Researcher: A single histidine sits on a strand in the middle of this site, flanked by leucines and charged helix residues. The target is a glutathione peroxidase from Pucciniales, and the binder is a nanobody.

Target: MTSQAIKNKVEDAISDHAIIVFSKSHCPYCNSTKKTFKEFNQEIHVVELDQCEDGAEQQAYLKTKTGQGTVPNIFIHKTHIGGNSDLQQLKEKGELRNLFR

Starting nanobody: QVQLQESGGGLVQAGGSLRLSCAASGSISSIFRMGWYRQAPGKEREFVATIRRGGLTDYADSVKGRFTISRDNAKNTVYLQMNSLKPEDTAVYYCAVLAYATGEDGRLAEYWGQGTQVTVSS

How do they meet?

Modeller: Every structure and binding change here is a computer prediction, not a measurement. Numbering runs sequentially along each chain, with no antibody scheme. That histidine is the target's His80, whose backbone hydrogen-bonds to binder Arg33. Binder Phe32, Leu98 and Leu108 rest against target Leu90, Thr79 and Leu99, respectively. Binder Arg52 and Arg53 form salt bridges with target Asp86 and Glu95, while the nanobody framework reaches target Lys7 and the stretch from Lys63 to Gly67.

Researcher: Every swap is in the binder, and the baseline is the best design so far. What about Phe32 to Tyr with Arg52 to Phe?

Modeller: That variant scores below the baseline. The model cannot place it reliably, so what becomes of the contacts with target Leu90 and Asp86 is unknown, and neither swap can be singled out.

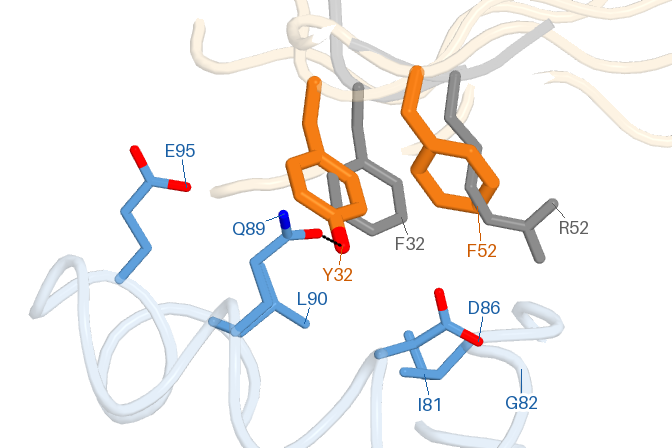
Phe32 to Tyr and Arg52 to Phe near target Leu90 and Asp86, with old side chains gray, new ones orange and target residues blue. Dashes in these pictures mark polar contacts in a single prediction; the text counts only contacts that most of the models share.

Researcher: And Phe32 to Tyr with Asp58 to Asn?

Modeller: Predicted affinity increases, making this the baseline. Tyr32 keeps its ring against target Leu90 and adds a hydrogen bond to Glu95. Asp58 had no stable partner, whereas Asn58, whose amide can donate hydrogen bonds, bonds to the target's Gly67 backbone. Together these gains seem to outweigh losing binder Arg53's salt bridge.

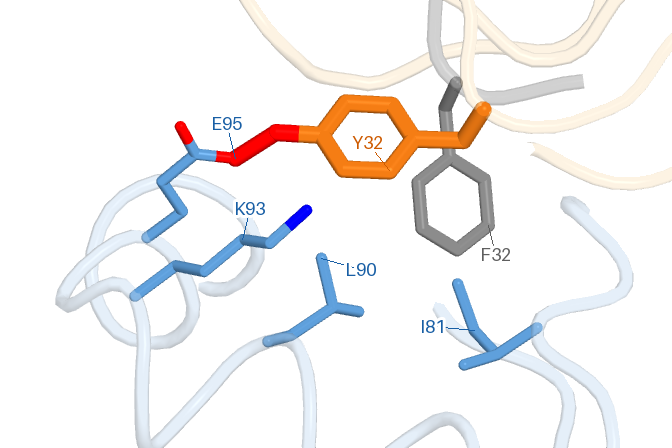
Phe32 to Tyr beside target Ile81, Leu90 and Glu95.

Researcher: What happens with Leu108 to Pro and Ala109 to Lys?

Modeller: The pair is predicted to be very harmful, and no dependable pose emerges. Leu108 lay against target Leu90 and Leu99, while Ala109 only grazed Thr79. Proline may distort the CDR3 loop, or lysine may fit poorly.

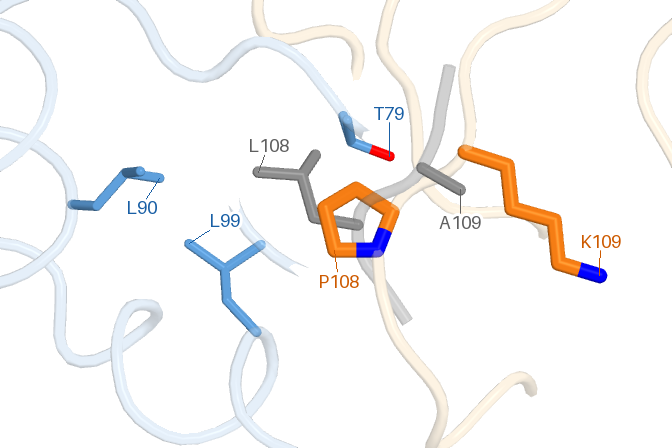
Leu108 to Pro and Ala109 to Lys near target Thr79, Leu90 and Leu99.

Researcher: How about Leu56 to Thr with Thr102 to Arg?

Modeller: It scores below the baseline. Neither position holds a lasting target contact before or after. A hydrogen bond to target Glu95 passes from binder Tyr32 to Tyr100, but that hardly explains the drop.

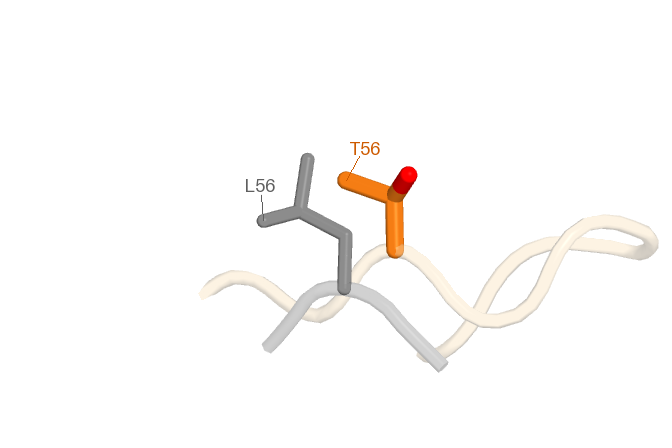
Leu56 to Thr, with no target residue close enough to draw.

Researcher: Suppose we take Arg33 to Leu and Ala109 to Asn?

Modeller: Predicted affinity decreases sharply, and the binding position becomes uncertain. Leucine's side chain cannot supply Arg33's hydrogen bond to the target's His80 backbone. That is a plausible cause, since Ala109 merely brushed target Thr79, though both changed together.

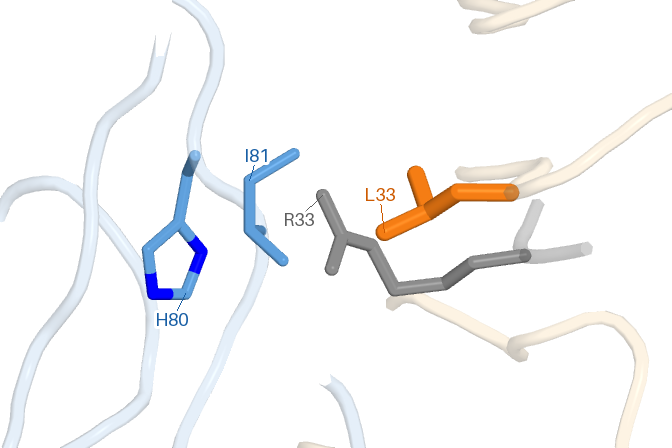
Arg33 to Leu beside target His80 and Ile81.

Researcher: What do Asn58 to Asp and Tyr100 to Glu do?

Modeller: They score far below the baseline, without a trustworthy pose. Asn58 bonded to the target's Gly67 backbone. Tyr100 lay against target Glu95 and Asn98 and bonded to the Glu95 backbone. A glutamate there gives up the ring and may be repelled by Glu95, but the aspartate could contribute too.

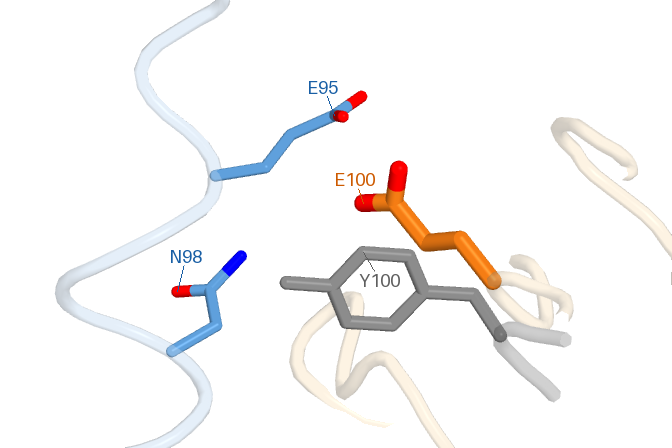
Tyr100 to Glu near target Glu95 and Asn98.

Researcher: And Tyr100 to Phe alone?

Modeller: That swap is predicted to be helpful and joins the baseline. The ring gives up its hydrogen bond and its contact with target Asn98, lying instead against Glu95 and Leu99. The pose shifts: binder Tyr32 bonds to the target's Ile81 backbone instead of Glu95, Arg53 regains its salt bridge to Glu95, and binder Phe47 loses a backbone bond to target Thr64. Dropping the hydroxyl probably suits this leucine-lined patch.

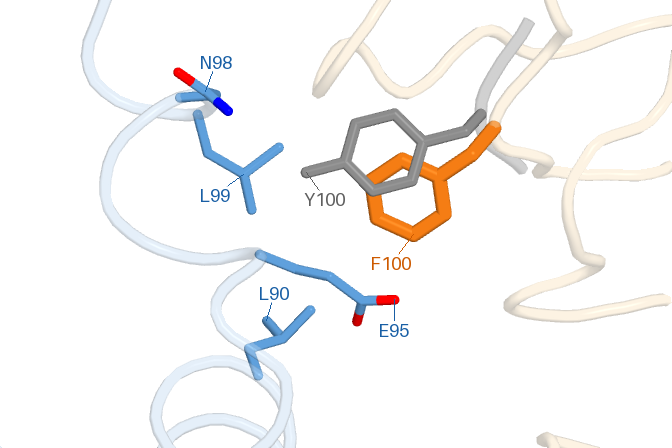
Tyr100 to Phe among target Leu90, Glu95, Asn98 and Leu99.

Researcher: Where do Arg53 to Tyr and Gly106 to Ser land?

Modeller: They score far below the baseline. Arg53 lay along target Lys93 and paired with Glu95, whereas neutral Tyr53 finds no steady partner. Position 106 only skims the target either way. Binder Tyr32 swings back from Ile81 to Glu95, and binder Asn58 and Leu98 lose their packing, so the disturbance appears to spread.

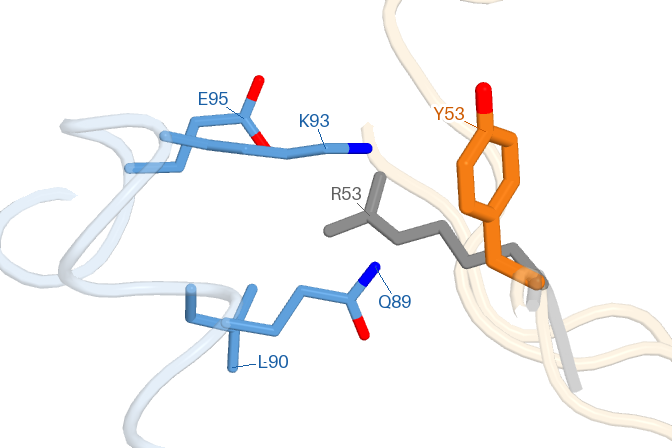
Arg53 to Tyr near target Gln89, Lys93 and Glu95.

Researcher: What about Arg52 to Phe with Gly54 to Ser?

Modeller: This variant scores above the baseline and replaces it. The salt bridge to target Asp86 goes, and Phe52 sits lightly against His80, Ile81, Gly82 and Asp86. Ser54 brushes target Gln89, where glycine made no stable contact, and binder Arg53 gains a hydrogen bond to Gln89. The pair may help by positioning that arginine. Phe52 scored below the baseline in its earlier pairing, so context appears to matter.

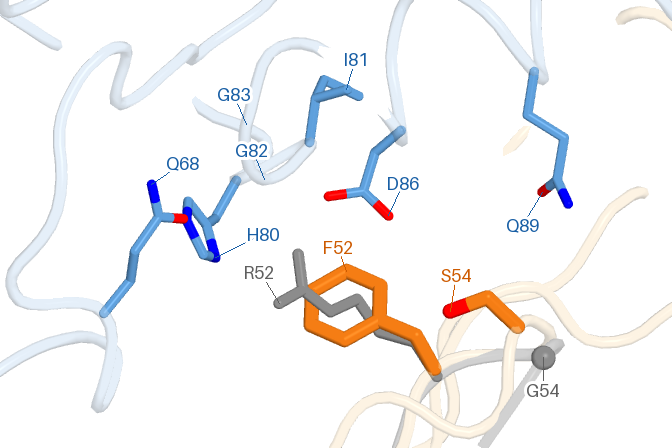
Arg52 to Phe and Gly54 to Ser near target His80, Ile81, Asp86 and Gln89.

Researcher: How do Arg53 to Leu and Ser54 to Ala fare?

Modeller: Predicted affinity decreases steeply. Leu53 still leans on target Lys93 but offers neither the hydrogen bond to Gln89 nor the salt bridge to Glu95. Ala54 sits more closely against Gln89, which apparently cannot replace those polar links.

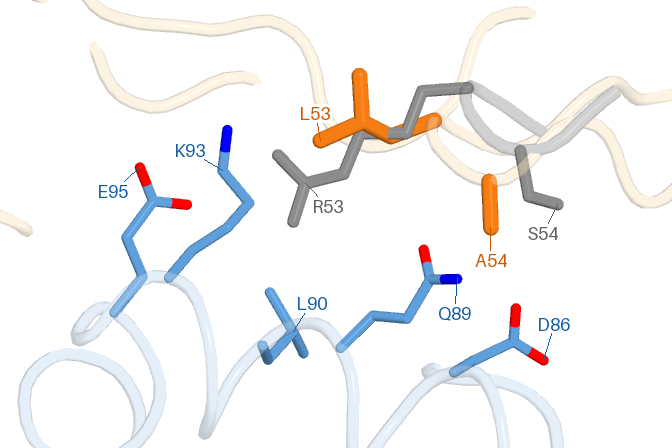
Arg53 to Leu and Ser54 to Ala near target Gln89, Lys93 and Glu95.

Researcher: What if Tyr32 goes back to Phe and Asn58 back to Asp?

Modeller: The reversal is predicted to be very harmful, leaving the pose unresolved. Tyr32 nestled against target Ile81 and Leu90 and bonded to the Ile81 backbone, which Phe's side chain cannot do. Asn58 rested on target Gly67, where a negative charge may be less welcome. This supports the pair without dividing the credit.

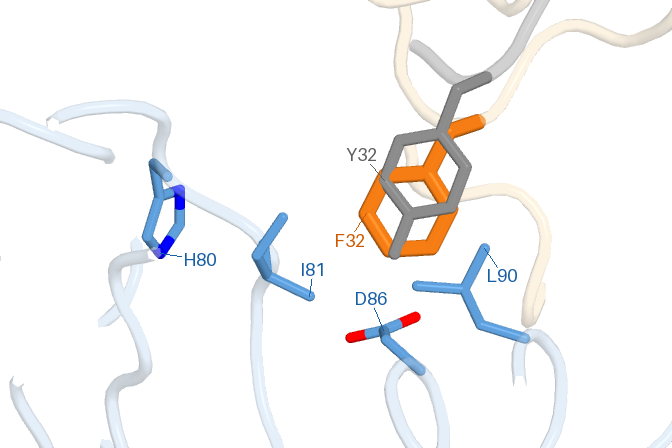
Tyr32 to Phe beside target Ile81 and Leu90.

Researcher: And Ser54 to Tyr with Leu108 to Pro?

Modeller: That scores far below the baseline. Pro108 still meets target Leu99, and Tyr54 presses against Gln89, but binder Arg53 loses its hold on Gln89 and Lys93. The bulky ring may crowd it out, or proline may strain CDR3.

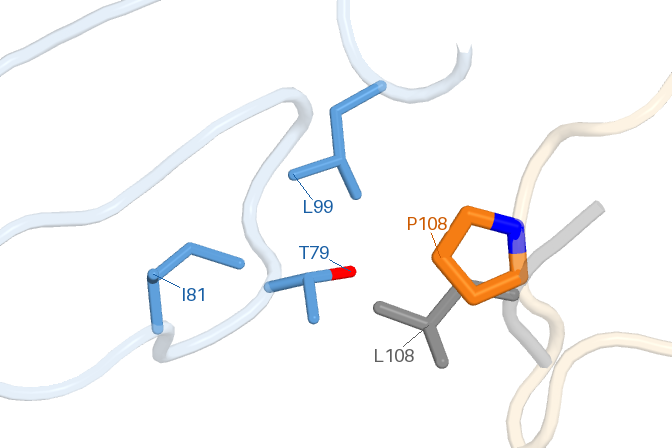
Leu108 to Pro near target Thr79, Ile81 and Leu99.

Researcher: What comes of Arg53 to Pro and Ser54 to Asn?

Modeller: There is a large decrease in predicted affinity. Pro53 only grazes target Gln89 and Lys93 and has no charge for Glu95. Asn54 settles against Gln89 and binder Ser30 picks up a hydrogen bond to Glu95, seemingly too little compensation.

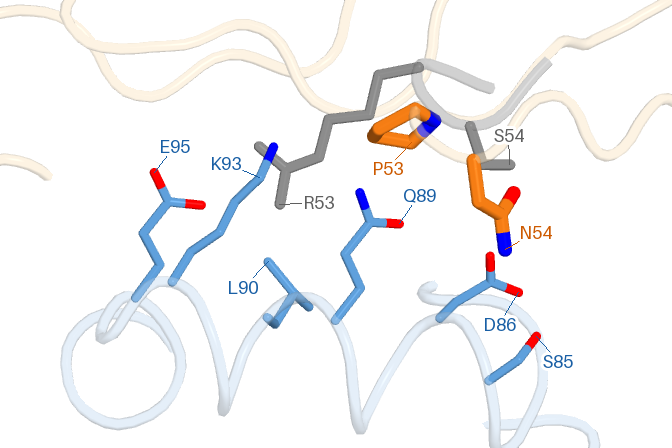
Arg53 to Pro and Ser54 to Asn near target Gln89, Lys93 and Glu95.

Researcher: How does Arg53 to Ser do by itself?

Modeller: It scores below the baseline. Serine just brushes target Lys93 and loses the links to Gln89 and Glu95. This isolates the arginine's value, which probably comes from its long stem and charged, hydrogen-bonding tip. The steeper drops before may also reflect the accompanying swaps or the particular replacements.

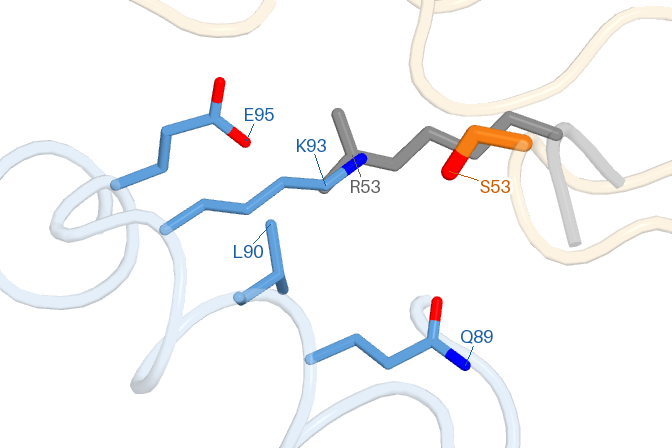
Arg53 to Ser near target Gln89, Lys93 and Glu95.

Researcher: And Arg33 to Ile with Phe52 to Tyr?

Modeller: The combination is predicted to be very harmful, with no convincing pose. Isoleucine, like leucine, lacks a side-chain donor for the target's His80 backbone. Tyr52 also adds a hydroxyl to a ring that lightly touched that strand, so either swap could matter.

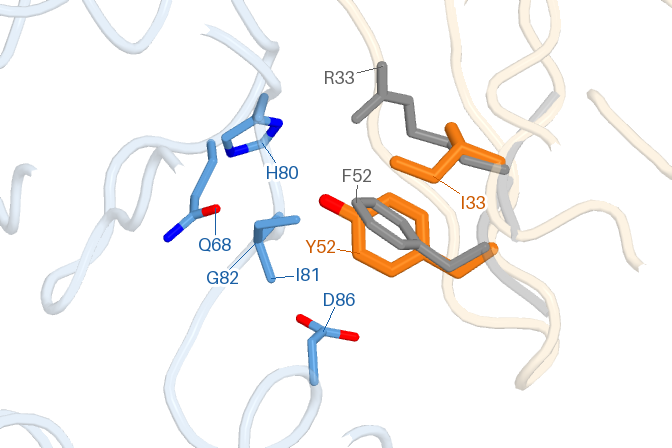
Arg33 to Ile and Phe52 to Tyr, laid onto the earlier design's pose, near target His80, Ile81 and Gly82.

Researcher: What about Leu56 to Ser?

Modeller: It is predicted to be harmless, scoring about level, and the baseline stays. Neither side chain keeps contact with the target. That hints that the earlier drop came from Thr102 to Arg, although threonine at 56 might behave differently from serine.

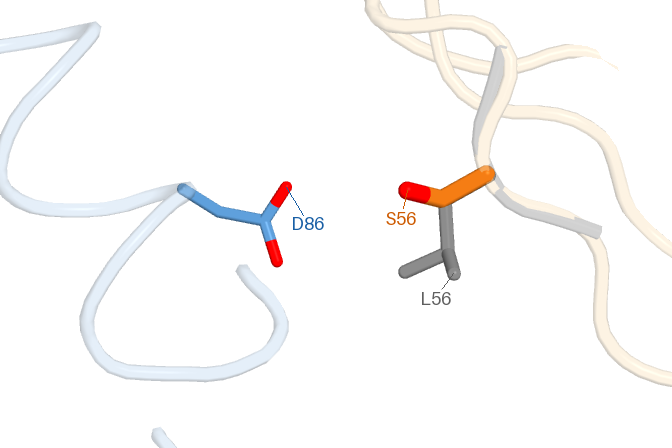
Leu56 to Ser near target Asp86.

Researcher: Which design comes out best?

Modeller: The one carrying Tyr32, Phe52, Ser54, Asn58 and Phe100. It scores far above the start, with a confidently predicted interface.

Final nanobody: QVQLQESGGGLVQAGGSLRLSCAASGSISSIYRMGWYRQAPGKEREFVATIFRSGLTNYADSVKGRFTISRDNAKNTVYLQMNSLKPEDTAVYYCAVLAFATGEDGRLAEYWGQGTQVTVSS

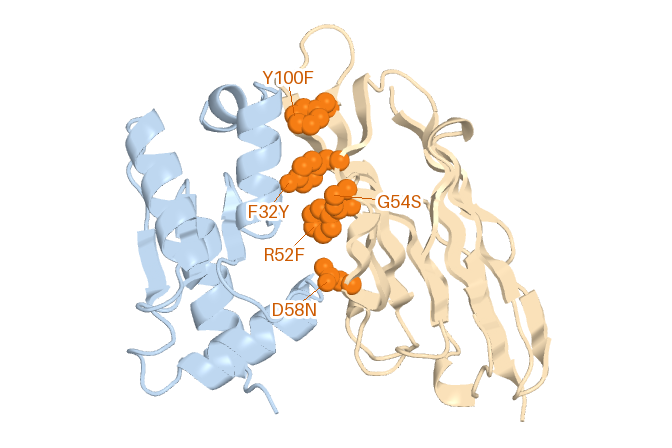
The whole final complex, with the target pale blue, the binder pale orange and side chains that differ from the start as orange spheres.

Researcher: So what does this target want from a binder?

Modeller: The predictions favor hydrogen bonds to its strand backbone, from binder Arg33 to His80 and Tyr32 to Ile81. Beside that they favor nonpolar packing: the binder's Tyr32 and Phe100 rings on target Leu90, Leu108 on Leu99, and Leu98 on Thr79. Binder position 53 wants arginine, spanning target Gln89, Lys93 and Glu95, and its best modelled neighbors are Phe52 and a small Ser54. Neutral Asn58 and framework Phe47 cover target Gly67, while framework Glu44 and Asp61 pair with target Lys7 and Lys63.

The clearest thing to avoid is losing Arg53. On the weaker evidence of paired swaps, the predictions also disfavor nonpolar residues at binder position 33, acids at 58 or 100, proline at 108 and a bulky ring at 54.